The target is a cytidyltransferase-like domain-containing protein from the Parcubacteria group.

Target sequence: MLPDTIAEPIKGKKVMVFGVFDGLHEGHRSFLSQARGLGDYVIAVVARDEVVEKLKGRSPLRPLESRIEELRKSGVIGEAVAGDTEPGRYSMVEAHRPAVIAFGYDQDALRADFMSRLDRFDFQIDVLVLKSFEPEKYHSSRMR

Starting minibinder sequence: SLEELVERLKELKEWFREILRKRDKGEISPNEFKDAKYYAMGAHNYLLQKALRAAEDEEDEELLEELEEVVEEIDEALNQ

Predicted structure:
């Protein structure tokens, strides 16, 4: 959780992220905290058990409701919601109208699918890819 | 505008420098520091990408130098 006494430098933007979030670990916390830096309010869309089974061939270790509850208790996001029952629908994007959608460095397939449907939405969405949580040093100059 | 983005980067720099001061004084936990650092990395990534796009058409060399300087300062702060 960020310190209470420091004003956040970026306000007012809804940020949406997607994931299974099957047990929060440091990689998830890094991902969600970075997403928090893109805007003020993070909405985590949590993949449903049956969708994970269909796409990955196995169930999550924890049921959807438990994964959502852990996210809500984490203190780093504003909202956790269930994803669609069918992949590719993105109904929560239309409902929530996020200004930013952020994908993890390991979500290229999901990002590509979303980008192929981006023209479906009548509002501007910035799409970003977040960095891994590699521990050593941050080098923004390597982004050229 | 690039000027607005540079201002936001300067605000991020000062915000994170305050986080470093609080860490050094023991006023935030190691986990709180990690969260603040990840937040600053995300904010920096977003602002820098927008600033670099804006900089492509910018002719004000003083403003471009300000951008380069603040980016370096944030990099240095994030590595402390």
């Amino acid at each position: 959780m960020l310190p209470d006494t420091i004003a956040e430098p970026i306000k007012g933007k809804k940020v949406m992220v997607f994931g299974v979030f099957d047990g929060l670990h440091e990689g998830h916390r890094s991902f969600l905290s970075q997403a928090r830096g893109l805007g003020d309010y993070v909405i985590a869309v949590v993949a449903r058990d049956e969708v994970v089974e269909k796409l990955k061939g196995r169930s999550p270790l924890r049921p959807l409701e438990s994964r959502i509850e852990e996210l809500r208790k984490s203190g780093v996001i504003g909202e956790a919601v269930a994803g669609d029952t069918e992949p590719g629908r993105y109904s929560m994007v239309e409902a929530h109208r996020p200004a930013v959608i952020a994908f993890g460095y390991d979500q290229d397939a999901l990002r590509a699918d979303f980008m192929s449907r981006l023209d479906r939405f009548d509002f501007q969405i910035d799409v970003l890819v977040l960095k891994s949580f590699e521990p050593e040093k941050y080098h923004s100059s390597r982004m050229r | 505008s690039l000027e607005e983005l540079v201002e936001r980067l300067k605000e991020l720099k000062e915000w994170f420098r305050e986080i470093l001061r609080k860490r050094d004084k023991g006023e935030i936990s190691p986990n709180e520091f990690k969260d603040a650092k990840y937040y600053a990395m995300g904010a920096h990534n977003y602002l820098l990408q927008k600033a670099l796009r804006a900089a492509e058409d910018e002719e004000d060399e003083e403003l471009l130098e300000e951008l380069e300087e603040v980016v370096e300062e944030i990099d240095e702060a994030l590595n402390q």

All structures and changes in binding described here are computed predictions, not measurements.

Round 1 introduces Y38D+L64K, and the variant's predicted affinity for the target increases. In the binder's second helix, Tyr38 lies against target Ser30, Ser33 and Gln34. Asp38 keeps that packing and adds a hydrogen bond to Ser30, so a short carboxylate may suit this polar patch better than a ring. Binder Lys34 also gains contact with target Phe133. Position 64, in the third helix, makes no lasting contact as leucine or lysine, although its contribution cannot be excluded. Both mutations enter the working design.

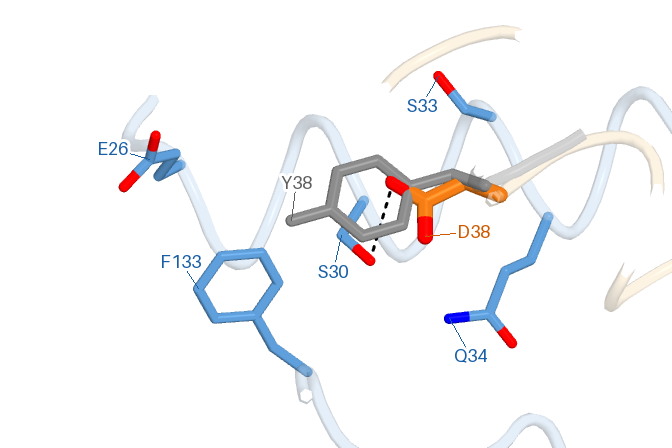
Y38D beside target Ser30, Ser33, Gln34 and Phe133, with the old side chain gray, the new one orange and target residues blue. These views use one predicted model apiece and draw its polar contacts as dashes; the text counts only contacts that most of the models share.

If we introduce R8Q+I28Y in round 2, the model shows much looser binding. In the first helix, Gln8 reaches target Pro9, where Arg8 has no stable partner. Loop position 28 engages the target with neither side chain, and binder Leu47 picks up target Ile10. These contacts do not explain the decline, and the pair is dropped.

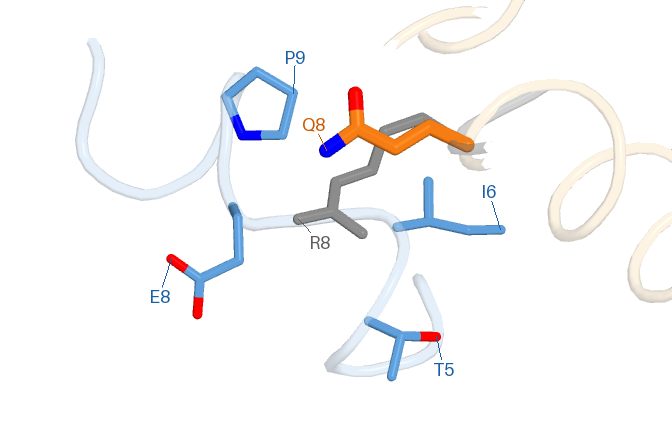
R8Q near target Thr5, Ile6, Glu8 and Pro9, with the old binder superimposed on the new pose.

All told, the K22S+Y46F variant of round 3 is predicted to bind more weakly. Binder Tyr46, in the second helix, rests against target Lys13, Leu38, Val100, Asp126 and Leu128 and hydrogen-bonds to Asp126. Phe46 keeps the hydrophobic partners and adds Ile10, but loses Lys13 and Asp126. The missing hydroxyl is a plausible cause, since binder position 22 has no persistent contact before or after. Neither mutation is kept.

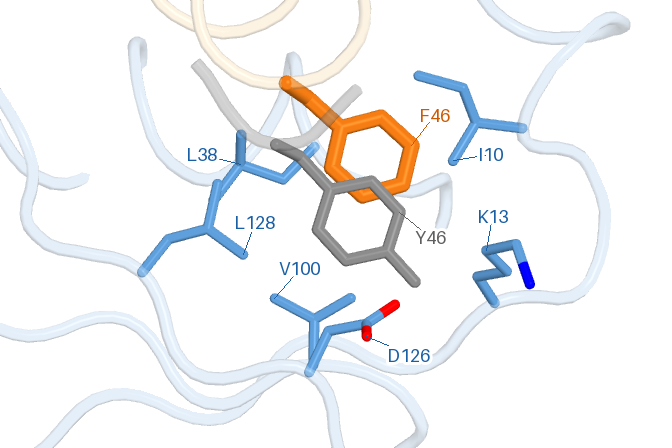
Y46F among target Ile10, Lys13, Leu38, Val100, Asp126 and Leu128.

In round 4, the binder bearing E11D+M41Y underperforms the working design in the prediction. Neither original residue holds a steady contact. Asp11, in the first helix, grazes target Ala7, while Tyr41, in the second, meets target Phe133. The binder also shifts position, which may mean that the bulky ring fits only at a cost elsewhere. The working design is unchanged.

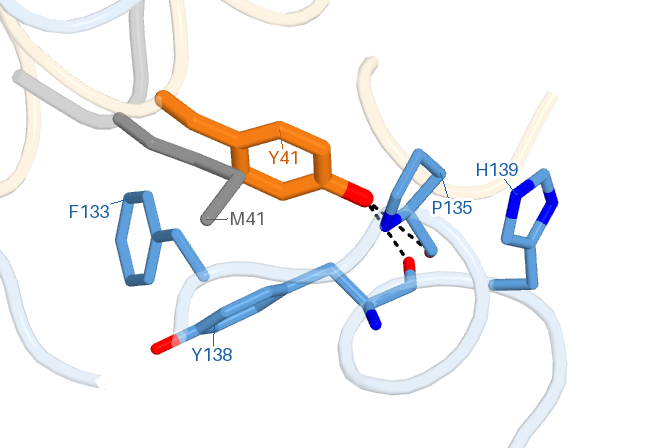
M41Y near target Phe133, Pro135, Tyr138 and His139.

With Y46D+L48V in round 5, predicted affinity falls sharply, and the binder can no longer be placed reliably. Asp46 replaces the ring that covers target Leu38, Val100 and Leu128 with a charge that would sit near target Asp126. Lost packing and repulsion are likely explanations. Binder Leu48 has no regular contact to lose, though valine is less favorable in a helix. The variant is rejected.

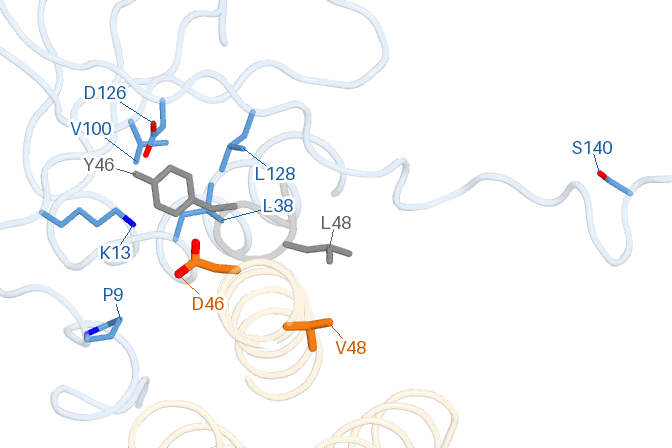
Y46D+L48V with target Lys13, Leu38, Val100, Asp126 and Leu128.

Introducing D35Y+Y39W in round 6 gives far looser computed binding, with no dependable pose. In the working design's second helix, Asp35 forms a salt bridge with target Arg29, and Tyr39 lies over target Arg36 and Gly37. The mutations remove the bridging charge and put larger rings on successive helical turns. Either change could disturb the fit, and both are discarded.

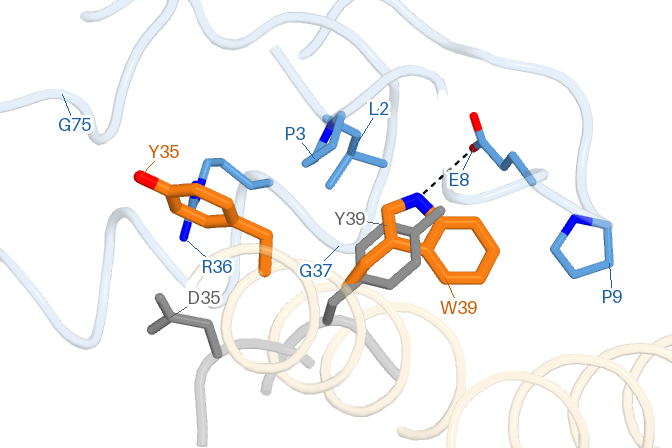
D35Y+Y39W near target Leu2, Pro3, Glu8, Pro9, Arg36 and Gly37.

Overall, the D35Q+A36V variant of round 7 is expected to bind much more weakly, and its placement is uncertain. Gln35 is polar but neutral, so it cannot reproduce the salt bridge from binder Asp35 to target Arg29. Binder Ala36 has no stable target contact, but a branched valine could strain the helix. The two effects cannot be separated, and the pair is set aside.

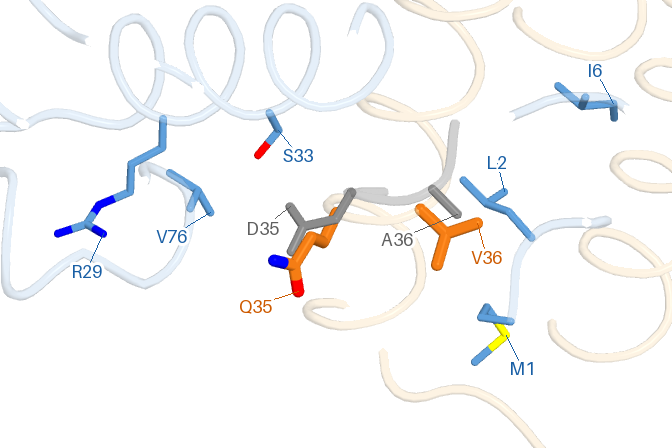
D35Q+A36V near target Met1, Leu2, Arg29 and Ser33.

The binder bearing A36I+K50R in round 8 falls far below the working design in predicted binding and lacks a reliable pose. Binder Lys50, further along the second helix, pairs with target Asp126, and arginine retains the charge needed for that. Suspicion therefore falls tentatively on binder position 36, where a branched replacement for alanine again accompanies a large decline. Neither mutation is retained.

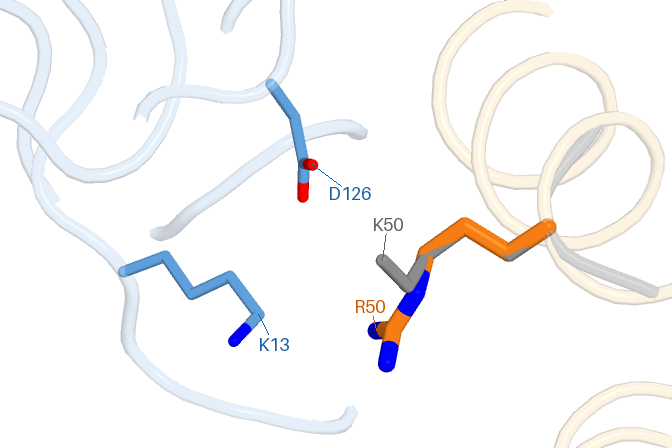
K50R near target Lys13 and Asp126, with the variant superimposed on the earlier design's pose.

In round 9, the Y39N+K50N variant's predicted affinity drops steeply, and no trustworthy complex emerges. Asn39 offers much less surface than tyrosine to target Arg36 and Gly37, and Asn50 cannot form a salt bridge with target Asp126. Asparagine is also a poor helix former, so placing it twice in the main binding helix may add a structural cost. The working design stands.

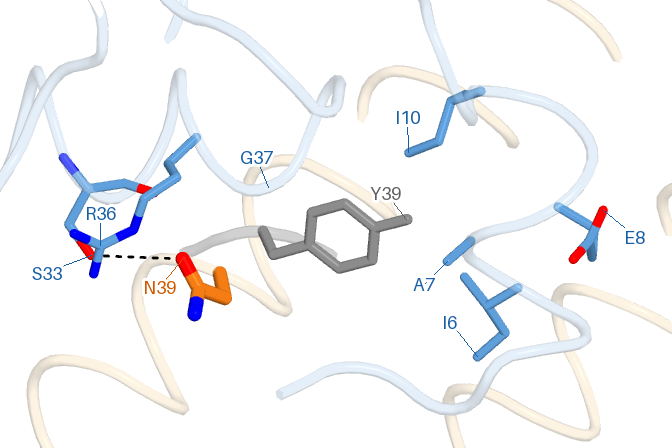
Y39N near target Glu8, Ile10, Ser33, Arg36 and Gly37.

If we introduce K37W+Y39W in round 10, modelled binding is much looser and the pose is unresolved. Binder Lys37 has no lasting target partner, whereas Tyr39 lies against target Arg36 and Gly37. This result and round 6 share Trp39, suggesting that its double ring is too large here, although it is not tested alone. The pair is not adopted.

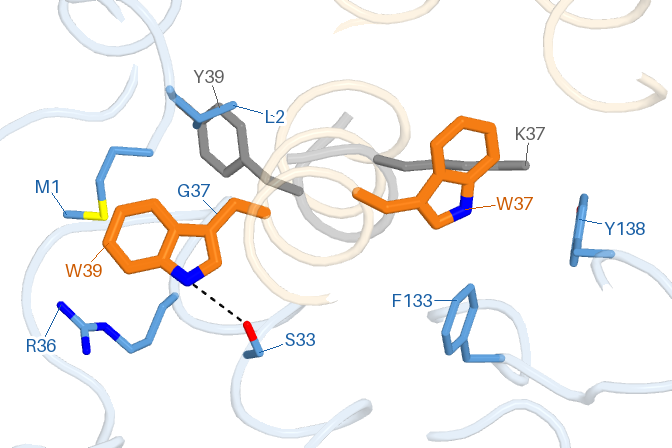
K37W+Y39W near target Leu2, Ser33, Arg36, Gly37, Phe133 and Tyr138.

On balance, the I19V+D35E variant of round 11 binds more weakly in the model. Glu35 keeps the negative charge, yet loses the salt bridge to target Arg29 and only brushes target Leu2 and Ser33. Position 19, in the binder's first helix, makes no consistent contact as either residue. The bridge thus appears to depend on aspartate's shorter reach as well as its charge. Both mutations are dropped.

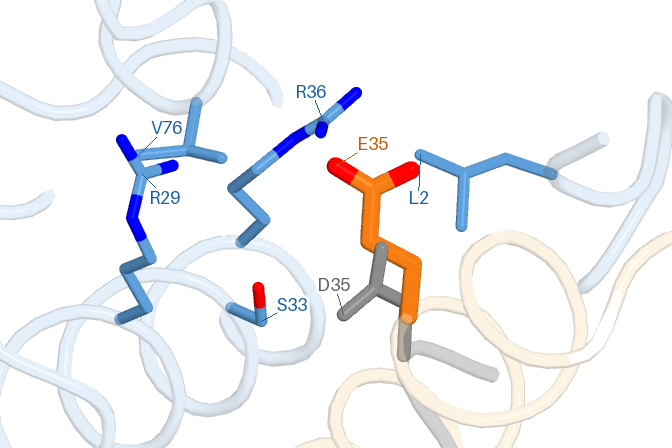
D35E near target Leu2, Arg29, Ser33 and Arg36.

In round 12, the binder bearing K34R+L48K is predicted to perform about like the working design. Binder Lys34 contacts target Phe133. Arg34 keeps that contact and adds packing and a salt bridge with target Glu26, but also approaches the positively charged target Arg29, so attraction and repulsion may cancel. The pose shifts, and binder position 48 remains without a firm contact. The variant is not carried forward.

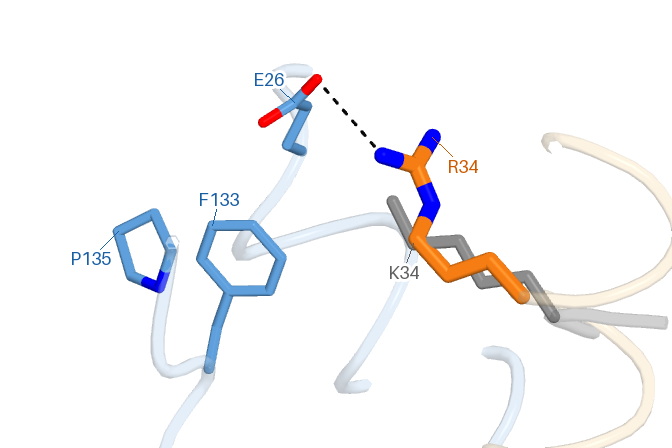
K34R beside target Glu26, Phe133 and Pro135.

The predicted affinity of the D35A+Y46F variant in round 13 decreases greatly, leaving no credible pose. Ala35 cannot pair with target Arg29, and Phe46 cannot hydrogen-bond to target Asp126. The decline exceeds that of round 3, which also includes Phe46, consistent with an added cost from losing binder Asp35. The pair is rejected.

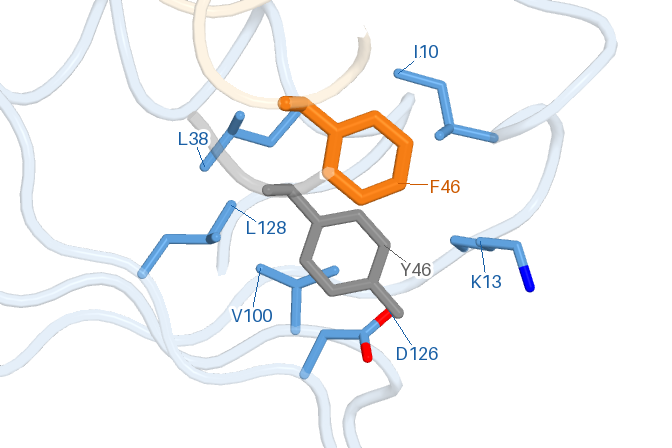
Y46F shown with target Ile10, Leu38, Val100, Asp126 and Leu128.

When we introduce E32Q+Q49W in round 14, the model shows tighter binding. In the second helix, Gln49 contacts target Leu128, whereas Trp49 rests on Asp126 of the same strand, where its broad ring may cover more surface. Binder position 32 only skims target Met1, before and after. Binder Lys50 loses its salt bridge with Asp126, so that pairing appears dispensable. Both mutations join the working design, with their separate contributions unknown.

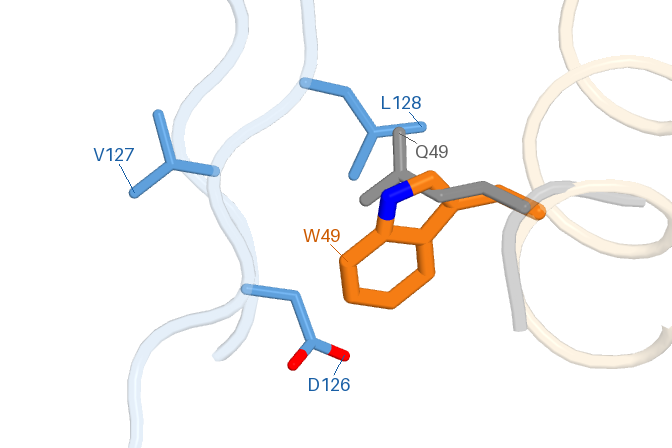
Q49W beside target Asp126, Val127 and Leu128.

All told, round 15's A43D+E72D variant is predicted to bind far more weakly. Binder Ala43 sits against target Gly37, whose lack of a side chain lets the helices approach closely. Asp43 still touches Gly37, but the pose shifts, plausibly because a larger, charged group fits poorly there. In the third helix, Asp72 lightly touches target Ser140, where Glu72 has no regular contact. Neither mutation is kept.

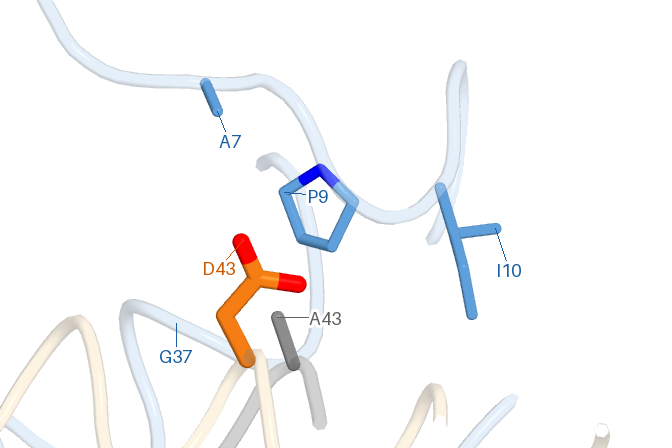
A43D near target Ala7, Pro9, Ile10 and Gly37.

The binder bearing Y39L+M41Y in round 16 substantially underperforms the working design in computed binding. Tyr39 now hydrogen-bonds to target Glu8 and packs against Glu8, Pro9, Arg36 and Gly37. Leu39 keeps Arg36 and Gly37 but exchanges the rest for Pro3. Binder position 41 trades target Tyr138 for Phe133. Binder Arg8 gains target Pro9, while the bridge from binder Asp35 to target Arg29 breaks. As in round 4, Tyr41 accompanies a shifted pose, suggesting that its ring displaces the binder. The variant is discarded.

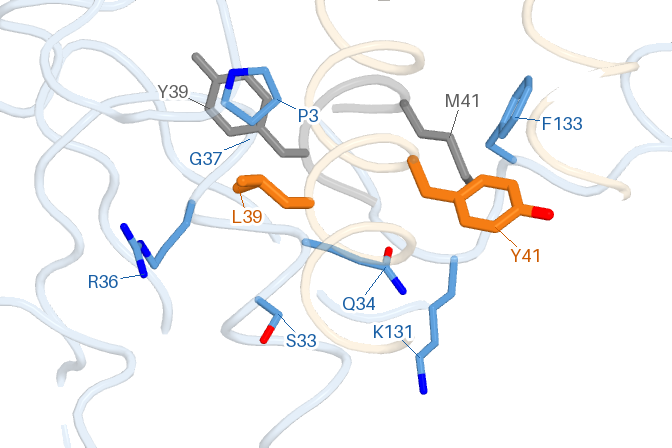
Y39L+M41Y near target Pro3, Gln34, Arg36, Gly37 and Phe133.

With Y39M+M41I in round 17, predicted affinity increases. Met39 gives up target Glu8, Pro9 and Gly37, keeps Arg36 and reaches Leu2, so the tyrosine's hydrogen bond is not essential. Ile41 leaves target Tyr138 for Gln34 and Phe133, and binder Asn45 gains a hydrogen bond to Tyr138. A flexible methionine and a compact isoleucine may let the helix settle better, though neither is tested alone. Both mutations are carried forward.

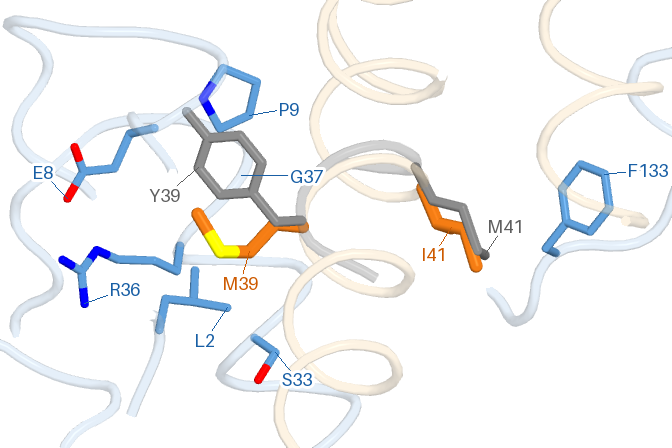
Y39M+M41I near target Leu2, Glu8, Pro9, Arg36, Gly37 and Phe133.

The best design combines E32Q+Y38D+Y39M+M41I+Q49W+L64K. It has a confidently modelled interface and is predicted to bind far better than the starting design.

Final sequence: SLEELVERLKELKEWFREILRKRDKGEISPNQFKDAKDMAIGAHNYLLWKALRAAEDEEDEELKEELEEVVEEIDEALNQ

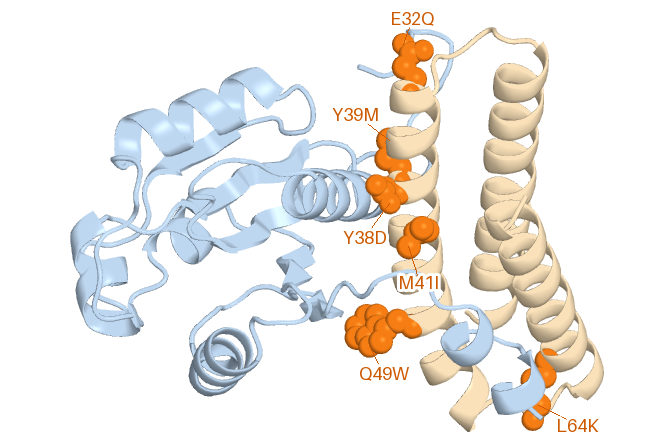
The final complex, with the target pale blue, the binder pale orange and side chains that differ from the start as orange spheres.

The predictions favor an interface carried by the binder's second helix, although paired mutations make each preference an inference. At its polar end, they favor Asp35 opposite target Arg29 and Asp38 hydrogen-bonded to target Ser30, with binder Lys34 pairing with target Glu26. In the middle, they favor a flexible hydrophobic residue at 39, a compact one at 41 and a small alanine at 43 against target Gly37. Further along, Tyr46 supplies both a ring for target Ile10, Leu38, Val100 and Leu128 and a hydroxyl for Asp126, while Trp49 covers Asp126 and Leu128. Supporting contacts run from binder Trp15 to target Ile6, from Asn45 to target Tyr138, and from the third helix to target Phe133, Tyr138 and Met143.

The predictions argue against replacing binder Asp35, even with glutamate, or removing the ring or hydroxyl of Tyr46. They also disfavor variants with branched residues at 36, tryptophan, asparagine or leucine at 39, tyrosine at 41 or aspartate at 43.